Interviewer: The target is an ABC transporter ATP-binding protein from Bacteria candidate phyla.

Target sequence: MITIKNLTVKAEGRKILDSINLEIKDREKVVLFGPNGCGKSTLFRVIMGMNEYKVAKGDVLVNGKSILSRSIDERVKLGLGYVAQKSVSIKGVTLEGLIDQYDLDYDKIKNIIDTLDIDSFLHRDINYNLSGGETKRLELFTLSLMDGIYTYLLDELDSGVDLENIGRISNYLKSISKDRSLVITTHTGAILQALKMDTAYVMLEGKIVCTRDPIETWECIKSGGYDNCVNCEKRKK

Starting minibinder: MSERLKIYKKVAEELEELLERMKELGMAEEPSYEIVENLLQNVEDIINGEIYFNDKFFKAWVKLVKQQAEEAIEEAEEQ

Structure prediction before any mutation:
Amino acid sequence: MITIKNLTVKAEGRKILDSINLEIKDREKVVLFGPNGCGKSTLFRVIMGMNEYKVAKGDVLVNGKSILSRSIDERVKLGLGYVAQKSVSIKGVTLEGLIDQYDLDYDKIKNIIDTLDIDSFLHRDINYNLSGGETKRLELFTLSLMDGIYTYLLDELDSGVDLENIGRISNYLKSISKDRSLVITTHTGAILQALKMDTAYVMLEGKIVCTRDPIETWECIKSGGYDNCVNCEKRKK
Amino acid sequence: MSERLKIYKKVAEELEELLERMKELGMAEEPSYEIVENLLQNVEDIINGEIYFNDKFFKAWVKLVKQQAEEAIEEAEEQ
Repeated sequence: MITIKNLTVKAEGRKILDSINLEIKDREKVVLFGPNGCGKSTLFRVIMGMNEYKVAKGDVLVNGKSILSRSIDERVKLGLGYVAQKSVSIKGVTLEGLIDQYDLDYDKIKNIIDTLDIDSFLHRDINYNLSGGETKRLELFTLSLMDGIYTYLLDELDSGVDLENIGRISNYLKSISKDRSLVITTHTGAILQALKMDTAYVMLEGKIVCTRDPIETWECIKSGGYDNCVNCEKRKK
Repeated sequence: MSERLKIYKKVAEELEELLERMKELGMAEEPSYEIVENLLQNVEDIINGEIYFNDKFFKAWVKLVKQQAEEAIEEAEEQ
């Protein structure tokens, strides 16, 4: 269980996150809606201990214990995994070459390769002309090679991805969510077309402004954009 | 400084030395040089907390890039 308690984060004297309260239960699928630049990625990066953001107030708890003093590595050992919005280019190295260095049982990872439909990418240079959907599937695959990850922080997996590839990503996420928590950020909510979520939060300008049913939230955003959430008083959670 | 961060900083120093050696051999425009530069930039981003990589994945990446660079250096020295 992850608990965000009254979290305020500053960068260069400006509040990026303002009094965030949010809970991720064990085996819960949480969607965080918000426009680009509202603080979604900052929240994930603060949870992971990335970037030198200043936590001015509040806390981040994992199983009731503060993690603010822990290194990124220690947080990963607590079971936190992160797929960033921005993809990292890797030149001169193929996915197959990296897999061979892992000394893994190929039969064991073959099911993941088939589910994500990445077999055709194994012999390609990773930093070479990948679509948004291909990149997202490769990033999920590389995260799957890590043992002991029980909470996946997934930053805009549906950005720049067509419906077919959203379906492949969602099928993989369904398979691993039986014993893991997922927190997915989205601007458009396209991931909800293929993946049932348990809880929705809406972030605007570094604040949680709404929590309600994920489908209702998505329909509200689709019909009138985030302006519909500016004066929302439906839930304080 | 964490032991993990010390390891990444040591790798950055090794890659900087490798790039200098390659530059002295006239390899600055070679694809192998660009591959080492790309890795160094990502290592610096990890050190600065801008990105995260799995340590096992990172070790494999460094190993493969170094092997490719050493092969390219050997070819250049034979000519």

Designer: All structures and outcomes here come from computation, not from experiment.

Interviewer: The first round is E50Q/F57E/L64H. Binder E50 forms a salt bridge with target R45, F57 lies against target L98, Y102 and T142, and L64 meets target V93, G97 and Q101. Is predicted binding worse or better?

Designer: Neither; it is about unchanged, so the starting design remains the incumbent. Q50 loses the salt bridge but keeps a backbone hydrogen bond, E57 retains only target L98, and H64 only V93. New hydrogen bonds elsewhere, to target Y102 and K91, may compensate.

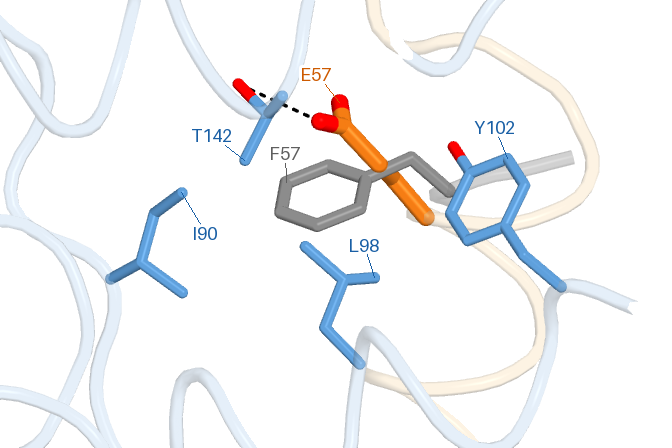
F57E beside target L98, Y102 and T142, with the old side chain gray, the new one orange and target residues blue. In every panel, a dashed line is a polar contact in that particular model; only those that persist from model to model count as bonds in the text.

Interviewer: Binder F53 rests on target I90, while A60 and K63 contact target Q101. If I introduce F53P/A60T/K63L, does binding go down?

Designer: Yes, it is predicted to drop. No reliable bound arrangement emerges, so the new contacts are unknown. Losing the ring at 53 or the hydrogen bond from K63 could contribute.

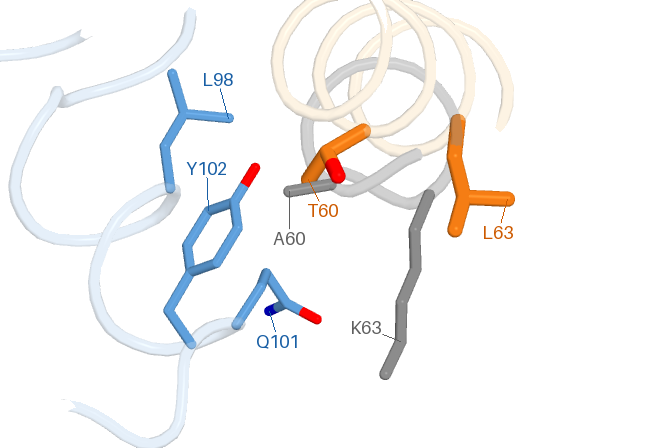
A60T/K63L with target L98, Q101 and Y102.

Interviewer: Binder I35 sits against target K91 and G92, and F57 against L98, Y102 and T142. Does I35T/F57Q compromise binding relative to the incumbent?

Designer: Yes, modelled binding suffers, and the binder's placement becomes uncertain. Position 57 accepted polar glutamate earlier, which casts suspicion on I35T without isolating it.

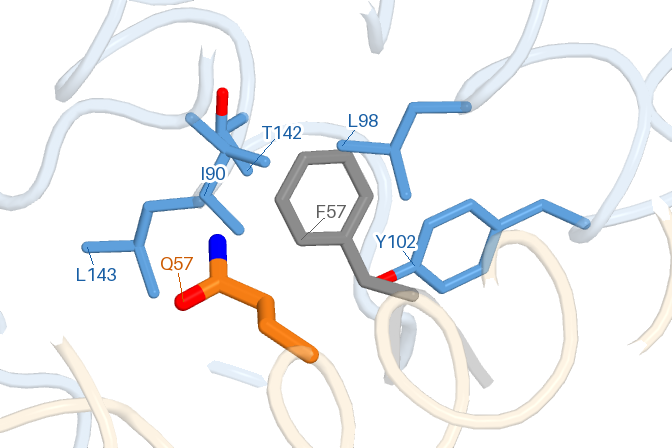
F57Q among target I90, L98, Y102 and T142.

Interviewer: Binder F53 touches target I90, K56 touches target Y102, and Q68 hydrogen-bonds to the target's G92 backbone. Is F53Y/K56A/Q68E likely to harm binding?

Designer: Yes, it is predicted to be harmful, again with no dependable placement. A hydroxyl may suit the greasy I90 surface poorly, alanine has little reach, and glutamate cannot donate a hydrogen bond as glutamine does. Any of these could matter.

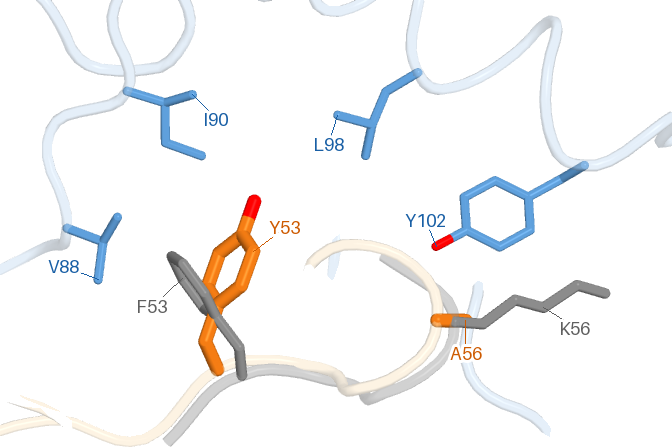
F53Y/K56A with target V88, I90, L98 and Y102.

Interviewer: In the binder's second helix, N38 hydrogen-bonds to the backbone of target K91, and G49 to that of target N51. Is binding worse or better with N38K/G49K?

Designer: Neither, by prediction, so the incumbent stays. K38 finds no lasting partner, while K49 trades the N51 bond for a backbone bond to target R45 and packing against M50 and I72. Gains and losses plausibly cancel.

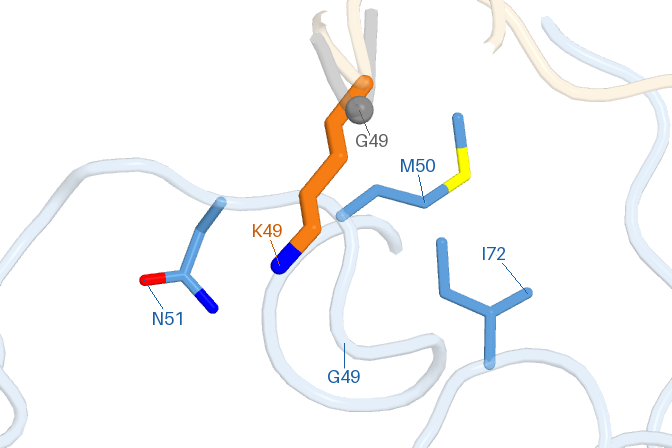
Binder G49K near target M50, N51 and I72.

Interviewer: Binder E34 only grazes target K91, whereas F57 covers L98, Y102 and T142. If I introduce E34Q/F57M, does binding go down?

Designer: No, predicted binding holds steady, and the pair is not kept. Q34 remains peripheral, and M57 still reaches target Y102 and T142. A flexible hydrophobic chain apparently can stand in for the ring.

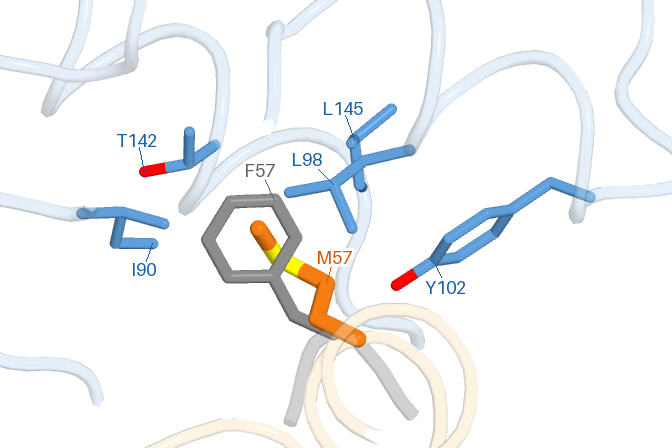
F57M with target L98, Y102, T142 and L145.

Interviewer: Binder R4, in the first helix, forms a salt bridge with target D73, and binder D55, in the third, sits near that same negative charge. Does R4Y/D55P compromise binding?

Designer: No, it is a predicted improvement and becomes the incumbent. Y4 leans on target D73, P55 meets target V76, and binder Y52 gains target Y82. Proline may help by replacing repulsion with nonpolar contact at a helix start, where it fits well, but the two substitutions are not separated.

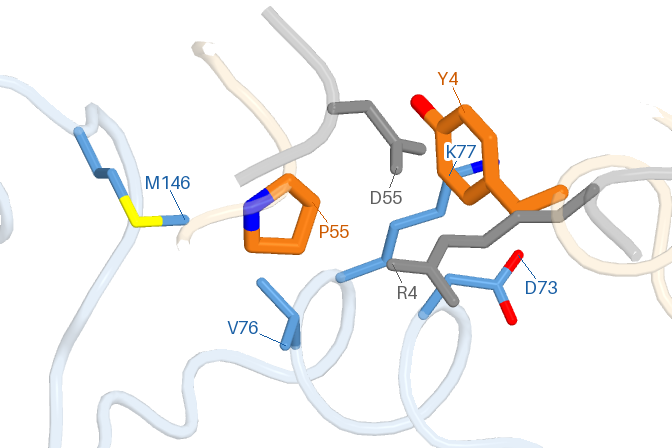
R4Y/D55P with target D73, V76, K77 and M146.

Interviewer: Binder G49 now brushes target M50 and N51, Y52 nestles among target M48, M50, I72 and Y82, and L64 contacts target V93, L98 and Q101. Is G49A/Y52W/L64M likely to be harmful?

Designer: Yes, predicted binding is far worse, with no trustworthy arrangement to inspect. Positions 49 and 64 have tolerated other changes, so my guess is that tryptophan is too bulky for the Y52 site.

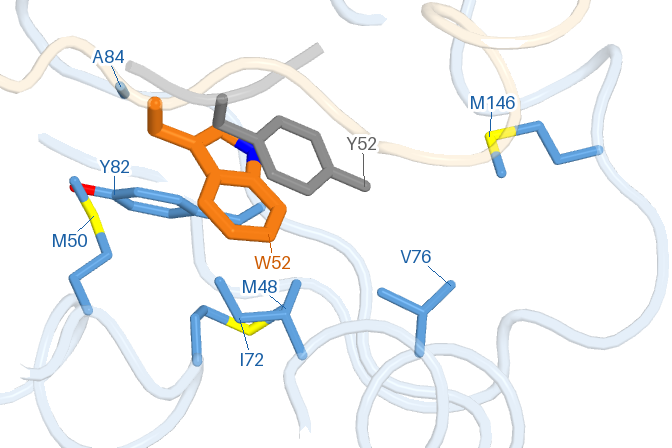
Y52W among target M48, M50, I72 and Y82.

Interviewer: Binder G49 and E50 both skim target M50, with G49 also near N51. Is binding worse or better with G49S/E50R?

Designer: Neither; the prediction is about level, and the incumbent stands. Backbone hydrogen bonds link S49 to target N51 and R50 to target R45, but binder Y52 and P55 lose some packing. Position 50 seems not to need a negative charge.

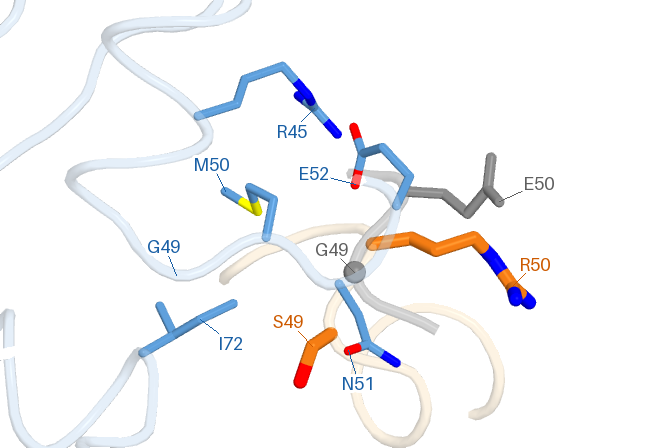
G49S/E50R with target R45, M50, N51 and E52.

Interviewer: Binder F57 contacts target L98, Y102, T142 and L145, W61 covers target V88, I90 and V93, and G49 still grazes target M50 and N51. If I introduce G49Q/F57V/W61A, does binding go down?

Designer: No, it is predicted to rise, and all three carry forward. V57 keeps target L98, A61 keeps target I90, and Q49 has no stable partner. These reduced contacts do not explain the gain, though smaller side chains might let the third helix settle more comfortably.

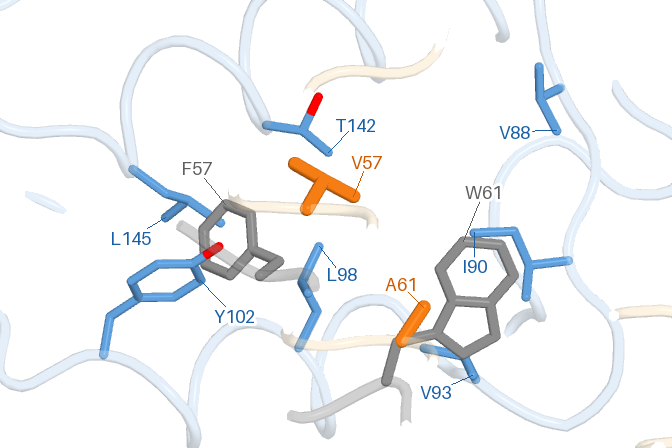
F57V/W61A with target V88, I90, V93, L98 and Y102.

Interviewer: Binder L5 has no consistent target contact, E50 lightly meets target R45, and V65 skims target K91 and V93. Does L5Y/E50L/V65I compromise binding relative to the incumbent?

Designer: Yes, severely, according to the prediction. I65 packs against target V93, but Y5 and L50 engage nothing steadily. The binder shifts, and its Y52 loses target M48. Added bulk might disturb the binder's own helix packing, but the culprit is unclear.

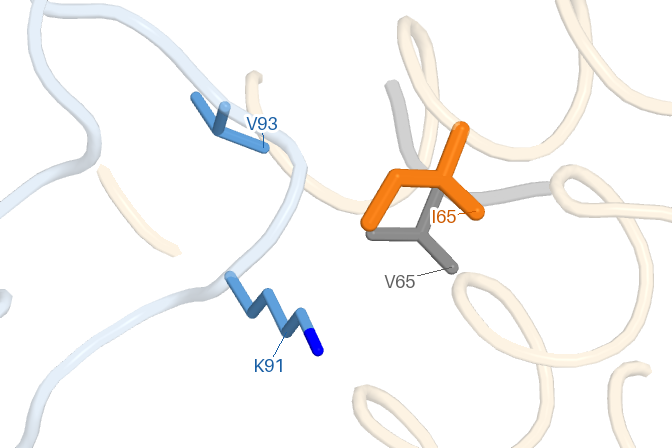
V65I beside target K91 and V93.

Interviewer: Binder Y4 now rests on target I72, and N38 hydrogen-bonds to the target's K91 backbone. Is Y4K/N38K likely to be harmful?

Designer: No, it is expected to be neutral, and is not adopted. K38 touches K91 without the bond. K4 bonds to the target's L68 backbone and touches S71, but approaches positively charged R75, which may offset the benefit.

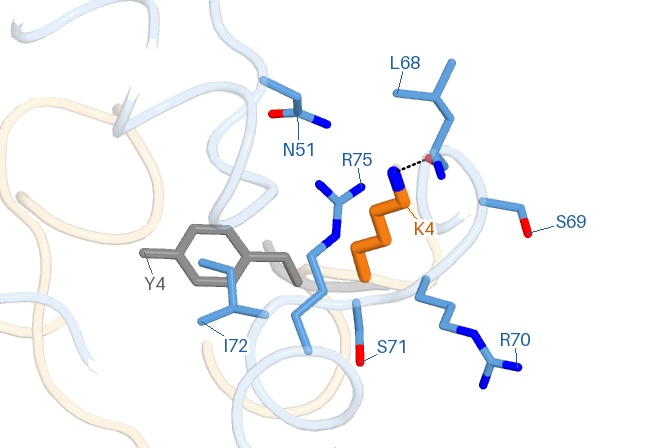
Y4K with target L68, S71, I72 and R75.

Interviewer: Binder I7 and E50 are marginal neighbors of target D73 and R45, respectively, while Y52 presses against target M48, M50 and Y82. Is binding worse or better with I7F/E50L/Y52I?

Designer: Worse, as modelled. F7 has no steady partner, L50 makes a backbone bond to target R45, and I52 keeps tyrosine's partners while adding target I72. The contacts leave the loss unexplained; perhaps a flat ring fits better at 52, or leucine suits the charged surroundings of 50 poorly.

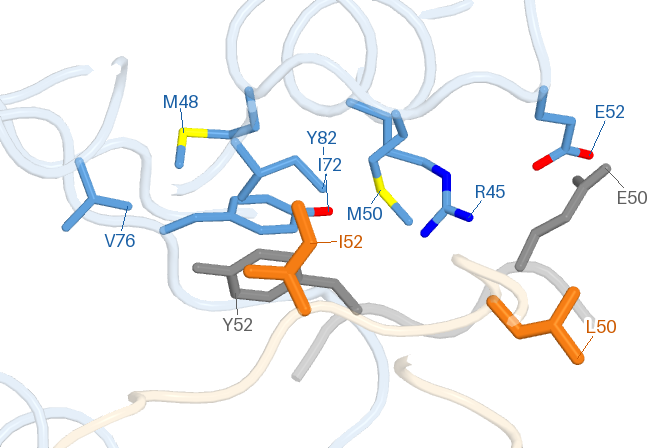
Y52I/E50L with target R45, M48, M50, I72 and Y82.

Interviewer: Binder Y4 touches target I72, N42 contacts target V88 and bonds to the S89 backbone, and K59 has no regular partner. If I introduce Y4R/N42T/K59E, does binding go down?

Designer: No, computed binding goes up, giving a new incumbent. R4 keeps I72 and adds a salt bridge to target D73, T42 preserves asparagine's contacts, and E59 stays unengaged. Binder I46 gains target V88, while several contacts with target K91 disappear. The salt bridge or threonine's methyl group near V88 may help, but neither is isolated.

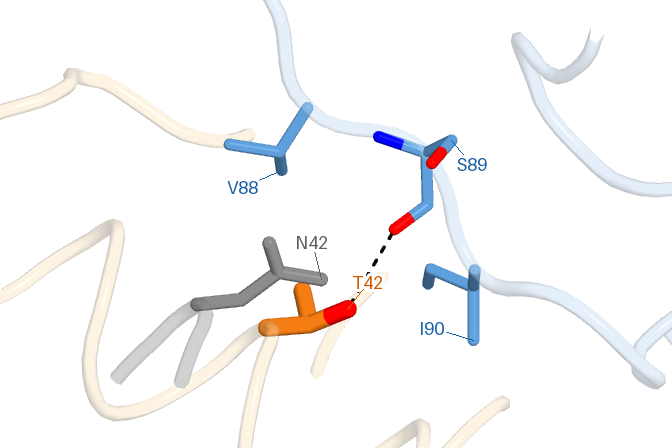
N42T beside target V88, S89 and I90.

Interviewer: Binder R4 contacts target I72 and D73, Y52 contacts target M48, M50 and Y82, and F53 lies on target V88 and I90. Does R4Y/Y52V/F53Y compromise binding?

Designer: Yes, the predicted loss is large. Y4 meets target M50 and I72 without the salt bridge, V52 swaps target M48 for R45, and Y53 keeps phenylalanine's partners. Since Y4 featured in an earlier gain, I suspect the loop changes: a ring removed at 52 and a hydroxyl added near nonpolar residues at 53.

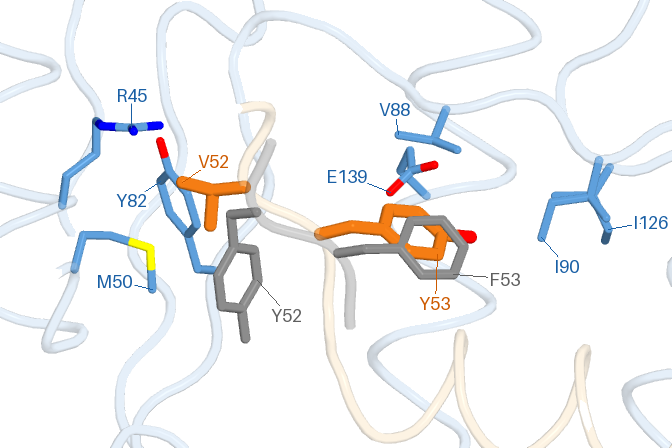
Y52V/F53Y with target R45, M50, Y82, V88 and I90.

Interviewer: Binder R4 still contacts target I72 and D73, and A60 sits against target Q101 and Y102. Is R4Y/A60I likely to be harmful?

Designer: No, it is predicted to be beneficial, and both are kept. Y4 lies on target M50 and I72, I60 extends to target L98 while retaining Q101 and Y102, and binder K63 hydrogen-bonds to Q101. Isoleucine plausibly fills space that alanine leaves open, though Y4 may share the credit.

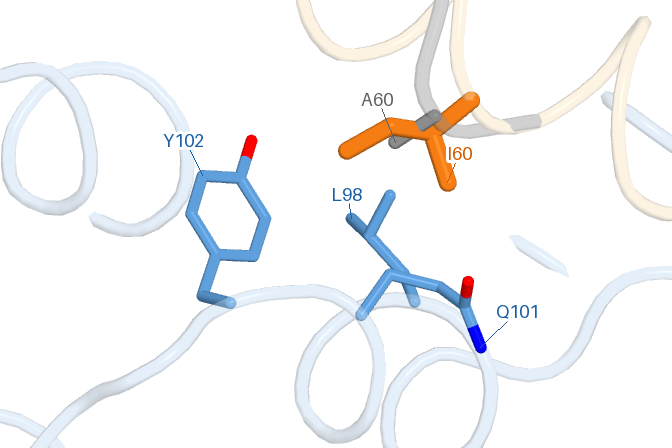
A60I with target L98, Q101 and Y102.

Interviewer: Which design is best overall?

Designer: That one, with predicted binding far better than the start and a confidently modelled interface. It carries R4Y/N42T/G49Q/D55P/F57V/K59E/A60I/W61A.

Final sequence: MSEYLKIYKKVAEELEELLERMKELGMAEEPSYEIVENLLQTVEDIINQEIYFNPKVFEIAVKLVKQQAEEAIEEAEEQ

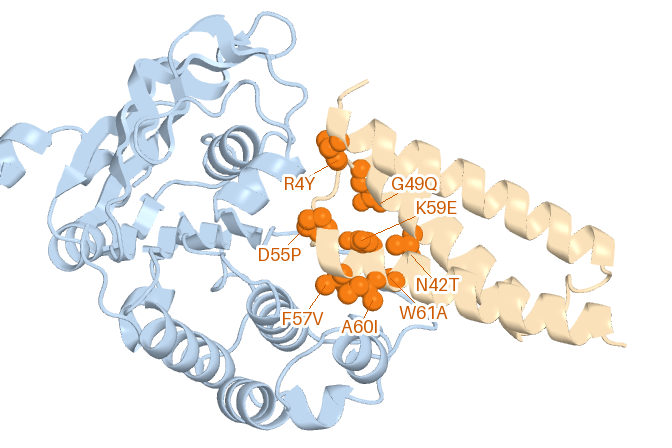
The whole final complex, with the target pale blue, the binder pale orange and side chains that differ from the start as orange spheres.

Interviewer: What does this target want from a binder?

Designer: The predictions favor a largely hydrophobic face, although every substitution came in a group, so individual preferences are inferences. In the binder's loop, they favor tyrosine at 52 against target M48, M50 and Y82, and phenylalanine at 53 against target V88 and I90. Binder I35, L39, T42, I46 and I51 line the target's S87 to G92 loop, with T42 hydrogen-bonding to its backbone.

In the third helix, they favor proline at 55, compact side chains at 57 and 61, and a larger aliphatic one at 60 against target L98, Y102 and Q101. Binder L64 covers target V93, and K63 offers a hydrogen bond to target Q101. Binder position 4 accepts tyrosine or arginine, and 49 tolerates several polar residues.

The changes to avoid are replacing Y52 or F53 and placing leucine at 50, since every design that does so is predicted to bind worse. Adding bulk at 5 and 65 together, or making 35 polar, also deserves caution.